Mutating a helical minibinder against a Mortierellaceae C2 domain-containing protein

A glutamate on a strand of the target, sharing its surface with isoleucines, a valine and a tyrosine, was the most distinctive residue of this site, placing a negative charge beside nonpolar side chains. The target was a C2 domain-containing protein from Mortierellaceae, possibly just one domain of it, and the binder had 72 residues.

Target sequence: MAAPMPHKLGILVAIPIKGRRLTNRSGGKQSPYVQLRVSDQQKRTKASLIASVEPEWDQEVRFDVFHGQLNMHVALHDDGKKNELIGEGLLLLNEVIDKGELDVWFPIKYKGVHAGDIYFELTFYAAVSMLKEHS

Starting binder: SEEERVRAIKKSLLADLAKAKSEEEVDAILDDYIPFIRSMSERNAKEFRKFARPNVMKRLMEIAEAEAREAA

In silico complex, binder last:
Amino acid sequence: MAAPMPHKLGILVAIPIKGRRLTNRSGGKQSPYVQLRVSDQQKRTKASLIASVEPEWDQEVRFDVFHGQLNMHVALHDDGKKNELIGEGLLLLNEVIDKGELDVWFPIKYKGVHAGDIYFELTFYAAVSMLKEHS
Amino acid sequence: SEEERVRAIKKSLLADLAKAKSEEEVDAILDDYIPFIRSMSERNAKEFRKFARPNVMKRLMEIAEAEAREAA
């Protein structure tokens, strides 16, 4: 079964800036990285080299966003030998698409329990203006 | 002053972006600026990112447009 090809809404620019209050279930040094997915596009940051529970990334990640693709899966992993999941959540894209910009502390959870927050600076560039620039 | 330093970093970023010819090169440039951003106050870092973001997007669109013309 094939879905109709949706039209492009625009480009999401996501910058995971830093984390806070991260759980550390192993008790050792962890090197968190952020994994983001919009539909079939999955991308990640480099692992943070700073503090296990208050990491910093400051890395721009970009996604094409199509109609019906109104959420971004957010996962935080420890870039260690086990590649353990620290926490995850589903960030709704409706607000940033509507307003163009959204800066937010986004909560992540592990098995339903709060596992920390990630600060995002999000920007959305609508395809209509970019189609003019592209054509 | 930090203000003068931030202005110089902004000018340097624009010059580097103008020379980038691929998304990979733009991303490599941005990686090089992370230490500078981290050296700024939180207020100036946020302002710098708001300055940088539209300029990065503009350059990426210019690159994509040029690639489309060459492929046609």

That glutamate was the target's E121. The binder's third helix lay against it and the neighboring strand residues, while the second helix reached the target's acidic loop from E56 to E60. A script chose the mutations, all in the binder, and made each variant from the running best, initially the starting design. Every structure and every change in binding described here came from computation, and none was measured.

1. R38Q replaced an arginine in helix 2 that formed a salt bridge with the target's D58 and a hydrogen bond to the backbone of its E56. The variant was predicted to bind far worse than the start. It could not be placed reliably on the target. Glutamine is shorter and uncharged, so a weaker hold on the acidic loop may have been the cause in this setting.

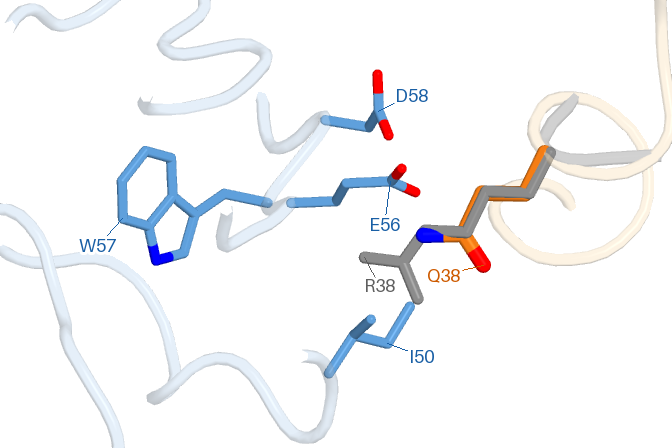
R38Q laid onto the earlier pose near target E56, W57 and D58, with the old side chain gray, the new one orange and target residues blue. These views use one predicted model apiece and draw its polar contacts as dashes; some don't hold up in repeat predictions, and the text doesn't count them.

2. K50Y put an aromatic ring in helix 3, where the lysine had paired with the target's E101. Predicted binding was far worse, and the binder's position became uncertain. Tyrosine cannot form a salt bridge, and the acidic surroundings probably favored a positive charge.

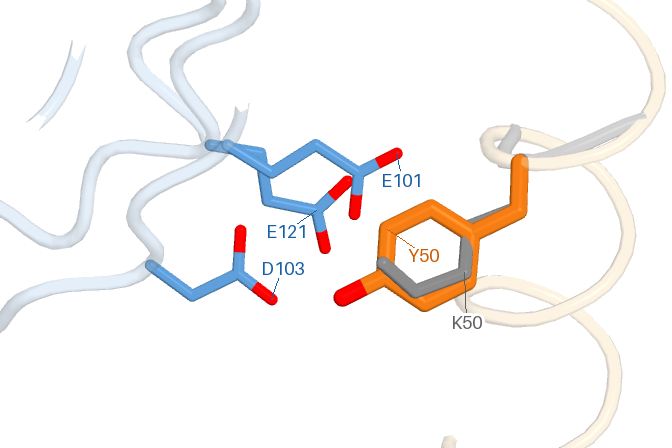
K50Y laid onto the earlier pose, with target E101, D103 and E121.

3. K50E reversed the charge of the same lysine, the partner of target E101. This variant was also predicted to bind far worse. E50 found no lasting partner and the binder shifted: its K46 gained a salt bridge to target E121, but its R38 lost the one to target D58, and its L30 left target E60. Repulsion between carboxylates was a plausible cause.

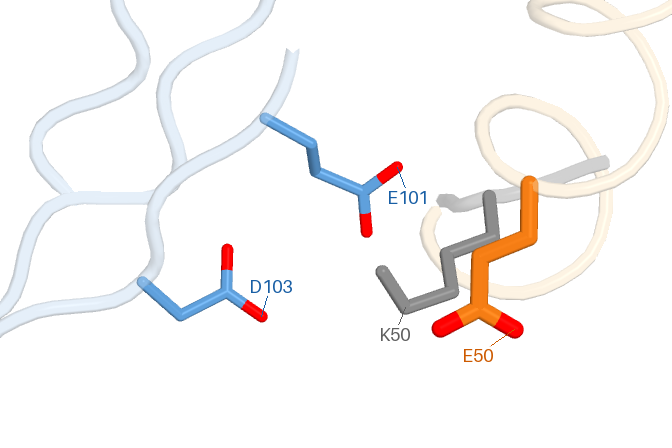
K50E with target E101 and D103.

4. R38F exchanged the arginine that held the target's E56 backbone and D58 side chain for phenylalanine. The prediction was for far worse binding, with no dependable placement. A phenyl ring offers neither charge nor hydrogen bond donors, which likely made it a poor match for this polar loop.

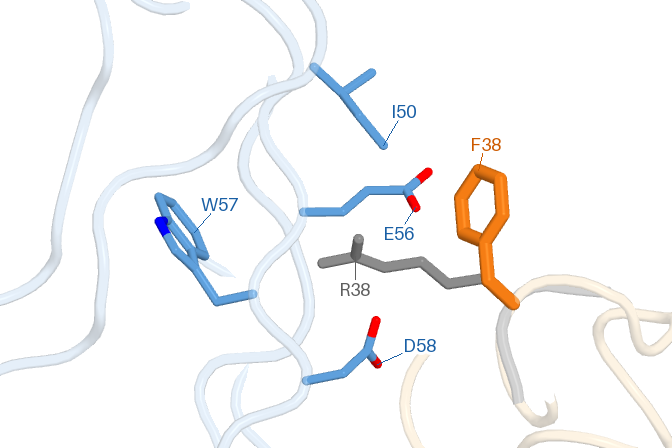
R38F laid onto the earlier pose, with target I50, E56, W57 and D58.

5. R38S put a small polar residue in place of that arginine, again at the contact with target E56 and D58. It was predicted to bind far worse. The binder took a different pose, in which S38 had no consistent contact. Serine was probably too short to reach the loop from the original position.

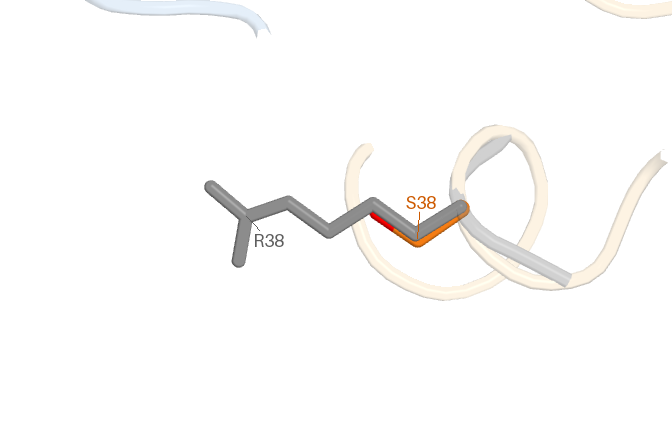
R38S, with the old binder laid onto the new pose and no target residue close enough to draw.

6. R53Y altered a helix 3 arginine that lay against the target's V13 and T123, hydrogen-bonded to T123 and formed a salt bridge with E121. Binding was predicted to be far worse. No trustworthy pose emerged. Tyrosine can supply nonpolar surface and a hydrogen bond, so the missing charge was the likelier problem.

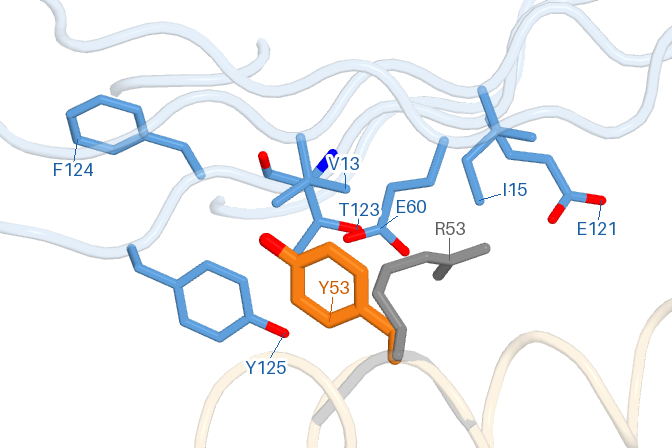
R53Y laid onto the earlier pose, with target V13, I15, E121, T123 and Y125.

7. R53S shortened the same side chain, which had spanned target V13, E121 and T123. Again the variant was predicted to bind far worse. S53 touched and hydrogen-bonded to target Y125 instead, while the binder's L30 lost its contact with target E60 and its R38 lost the salt bridge to target D58. A new hydrogen bond apparently could not replace the arginine's reach and charge.

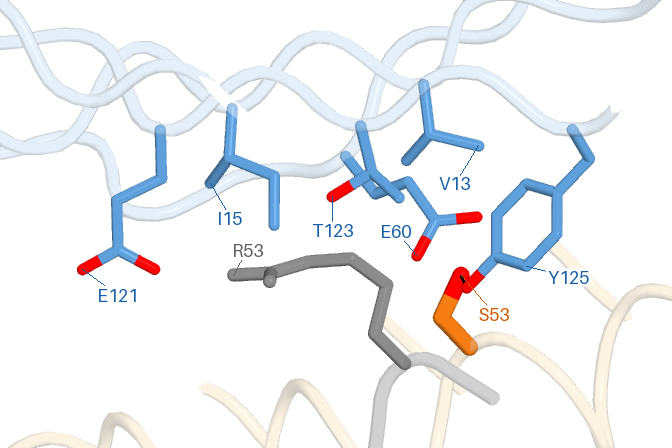
R53S with target V13, E121, T123 and Y125.

8. V56T swapped a methyl group for a hydroxyl in helix 3, at a valine that only grazed the target's E60 and R62. The variant was predicted to bind better and became the running best. T56 brushed the same residues just as lightly, so the contacts did not explain the gain. A polar group of similar size may simply have sat more comfortably beside charged neighbors.

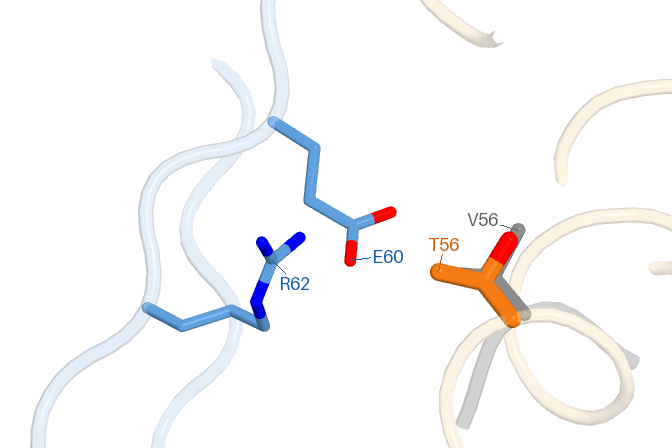
V56T with target E60 and R62.

9. K50E was made on the V56T design, where the lysine now had only a slight contact with target E101. Relative to this running best, predicted binding was far worse. E50 engaged nothing steadily, the pose moved, and the binder's R38 again lost its salt bridge to target D58. Nearby charges can repel without touching, which may explain why so light a contact mattered.

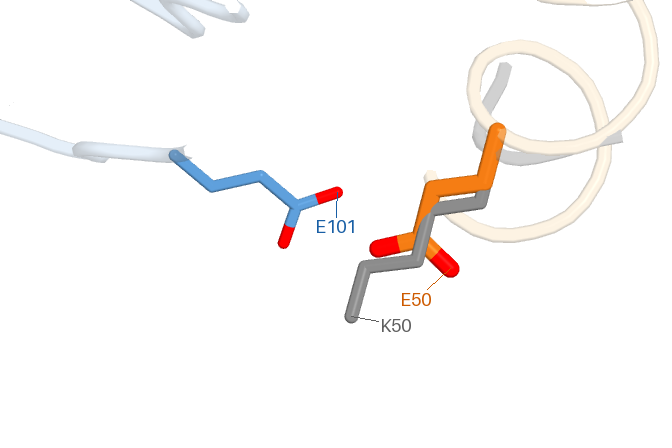
K50E with target E101.

10. I34E+M57F changed two nonpolar residues: I34 in helix 2 rested against the target's D58, and M57 in helix 3 against its I11 and Y125. The pair was predicted to bind far worse, and its placement was unreliable. Glutamate may have repelled D58, or the rigid ring may have fitted less well than flexible methionine. Neither mutation was tested alone.

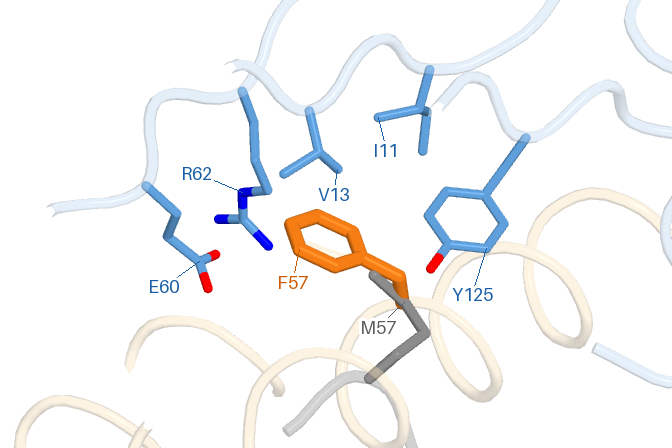
M57F with target I11, V13 and Y125.

11. E23D+R49F shortened the helix 2 glutamate paired with target R62 and replaced a helix 3 arginine that lay against target I17 and E121 and formed salt bridges with D58 and E121. Far worse binding was predicted, without a credible pose. Phenylalanine could not link the target's acidic groups, and aspartate may have fallen short of R62, but the two effects could not be separated.

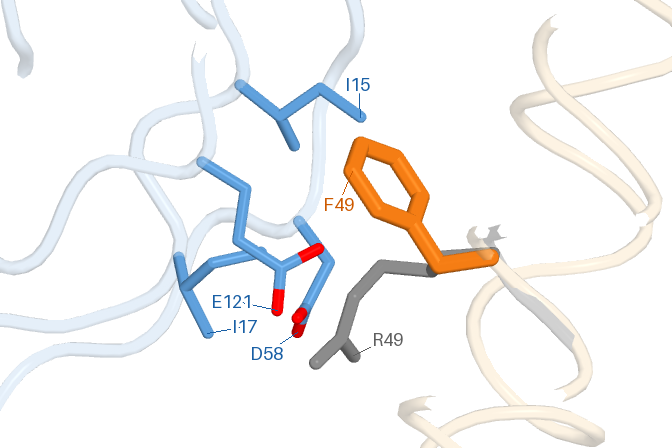
R49F laid onto the earlier pose, with target I15, I17, D58 and E121.

12. R49L+R53S replaced both binder arginines that paired with the target's E121. R49 had also contacted its I17 and D58, and R53 its V13 and T123. The variant was predicted to bind far worse and had no well-defined position. Losing both charges was a likely reason, though R53S had already been damaging alone, leaving the share of R49L unknown.

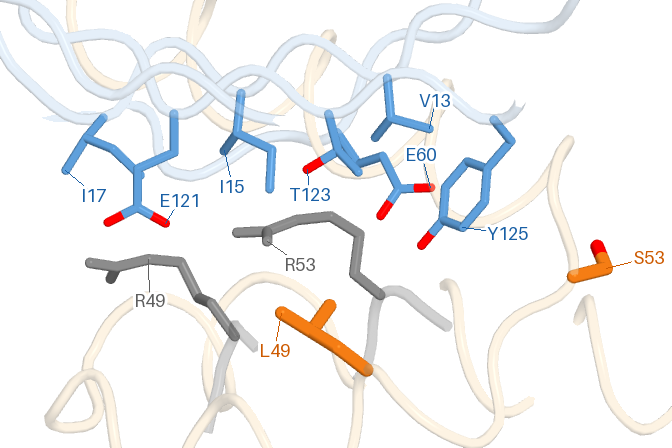
R49L+R53S laid onto the earlier pose, with target V13, I17, E121 and T123.

13. R38Q+P54A combined changes in helices 2 and 3. In the running best, R38 lay against target E56, hydrogen-bonded to its backbone and formed salt bridges with E56 and D58, while P54 just skimmed target Y125. This variant was predicted to bind better and became the running best, carrying V56T with it. Q38 hydrogen-bonded to D58, and A54 remained marginal to Y125. The binder's M61 gained contact with target M130, while its R53 no longer packed against target T123 but kept the hydrogen bond. Replacing proline may have regularized helix 3, making a neutral contact at position 38 sufficient. However, P54A was never isolated, and this variant differed from the first by V56T as well, so no single mutation could be credited.

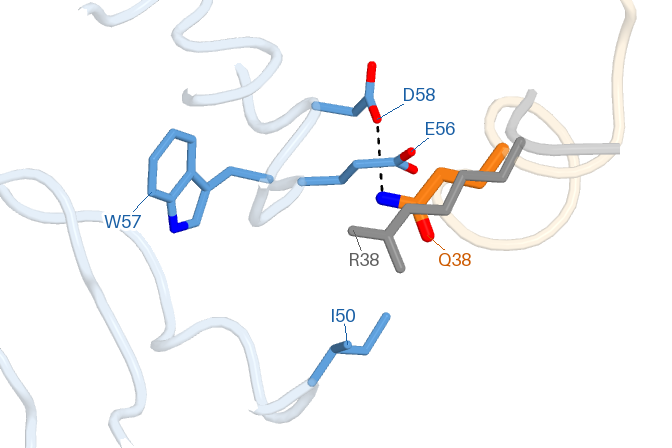
R38Q with target I50, E56, W57 and D58.

14. E23R+E65N reversed the charge that paired with target R62 and changed a helix 3 glutamate at the fringe of target H134. Against the new running best, the variant was predicted to bind far worse. Neither new residue held a contact. The binder's M61 left target M130, although its E42 gained a salt bridge to target K18. Repulsion between R23 and R62 was plausible, but a contribution from E65N could not be excluded.

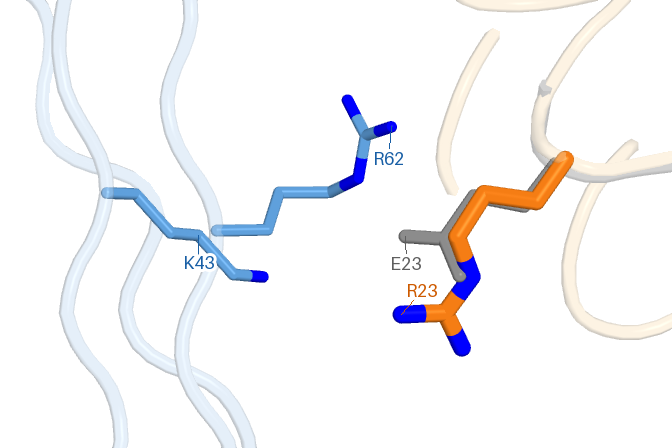
E23R with target K43 and R62.

15. K50R+R53H changed the lysine lightly touching target E101 and the arginine that contacted target V13, T123 and E121. Predicted binding was far worse. R50 stayed marginal to E101, while H53 lay against V13, T123 and Y125 and hydrogen-bonded to the last two, but made no salt bridge to E121. The binder's E42 again gained target K18, and its M61 lost target M130. Replacing arginine with the mostly neutral histidine fitted the earlier losses at position 53, though K50R was not tested separately.

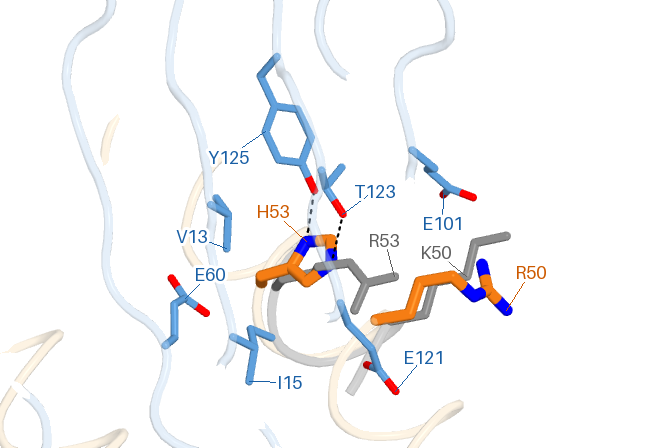
K50R+R53H with target V13, E101, E121, T123 and Y125.

16. R53Y was made on the running best, where the arginine touched target V13, hydrogen-bonded to T123 and paired with E121. As before, it was predicted to bind far worse. This time the ring settled against target V13, I15, T123 and Y125 and kept a hydrogen bond to T123. The binder's E42 gained a salt bridge to target K18, and its I34 lost contact with target D58. Broader packing apparently did not compensate for the salt bridge to E121, which no replacement at position 53 retained.

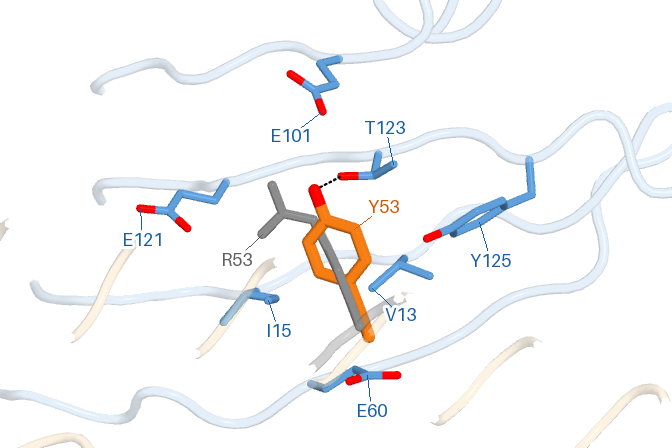
R53Y with target V13, I15, E121, T123 and Y125.

17. A18G removed a methyl group in helix 1, from an alanine with no regular target contact. Predicted binding was essentially unchanged, and the running best was kept. G18 likewise stayed clear of the target, which probably explained the indifference, even though glycine tends to loosen helices.

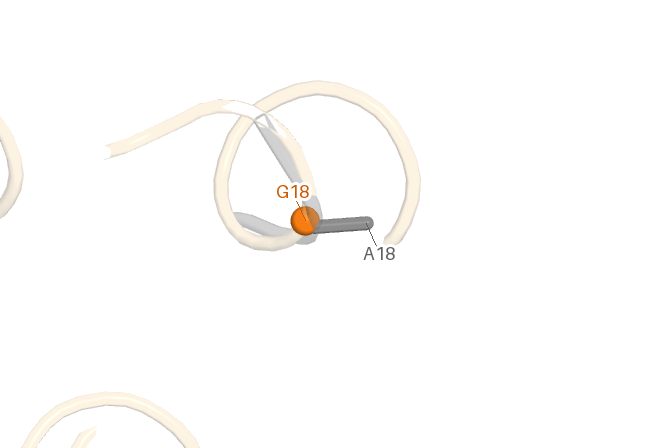
A18G, with no target residue close enough to draw.

18. Q38A+R49L replaced the glutamine that hydrogen-bonded to target D58 and the arginine that formed salt bridges with D58 and E121 while lying against I15, I17 and E121. The variant was predicted to bind far worse, and its pose could not be established. Leucine might suit the isoleucines, but the two mutations together removed the polar partners of D58, a likely cost that could not be assigned to either alone.

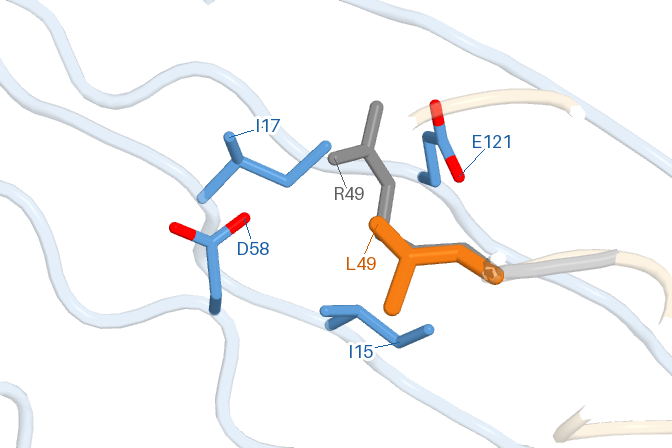
R49L laid onto the earlier pose, with target I15, I17, D58 and E121.

The best design overall was variant 13, carrying R38Q+P54A+V56T. It was predicted to bind far better than the start, with a confidently modelled interface.

Final binder: SEEERVRAIKKSLLADLAKAKSEEEVDAILDDYIPFIQSMSERNAKEFRKFARANTMKRLMEIAEAEAREAA

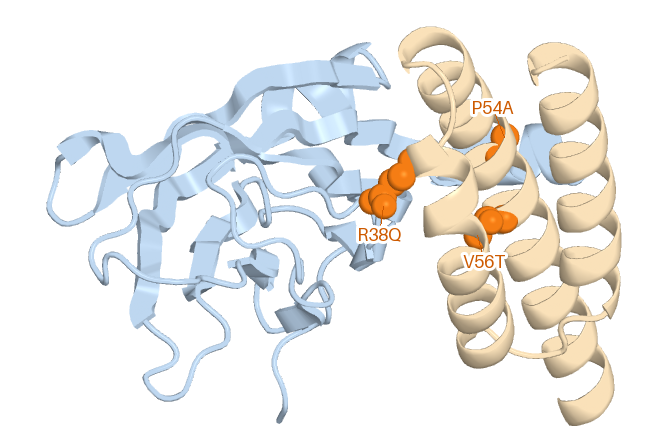
The whole final complex, with the target pale blue, the binder pale orange and the side chains that differ from the start as orange spheres.

The predictions favored a binder that met the target's acidic residues with long, positive side chains. Arginine at binder position 53 had the clearest support, pairing with target E121 while contacting V13 and T123. The binder's R49 linked target D58 and E121 over I15 and I17, although it was only ever changed alongside another residue. Lysine was favored at binder position 50, near target E101, and the binder's K46 paired with target D103 and E121. Position 38 suited a long hydrogen bond donor facing target D58: arginine at first, and glutamine in the company of A54 and T56. Threonine was preferred to valine at position 56.

Around these, the modelled interface used acidic binder residues against basic ones, with E23 and D27 at target R62 and D31 at target K46. Nonpolar binder side chains completed it: L30, I34 and I37 along the target's acidic loop, M57 against its I11 and Y125, L60 against its R62, and M61 against its M130 and H134. Most of these were never varied, and none alone. The predictions argued against an acidic residue at position 50, serine or phenylalanine at 38 in the starting design, and above all trading the charge of the central arginines for aromatic or other neutral side chains, even where these made new contacts.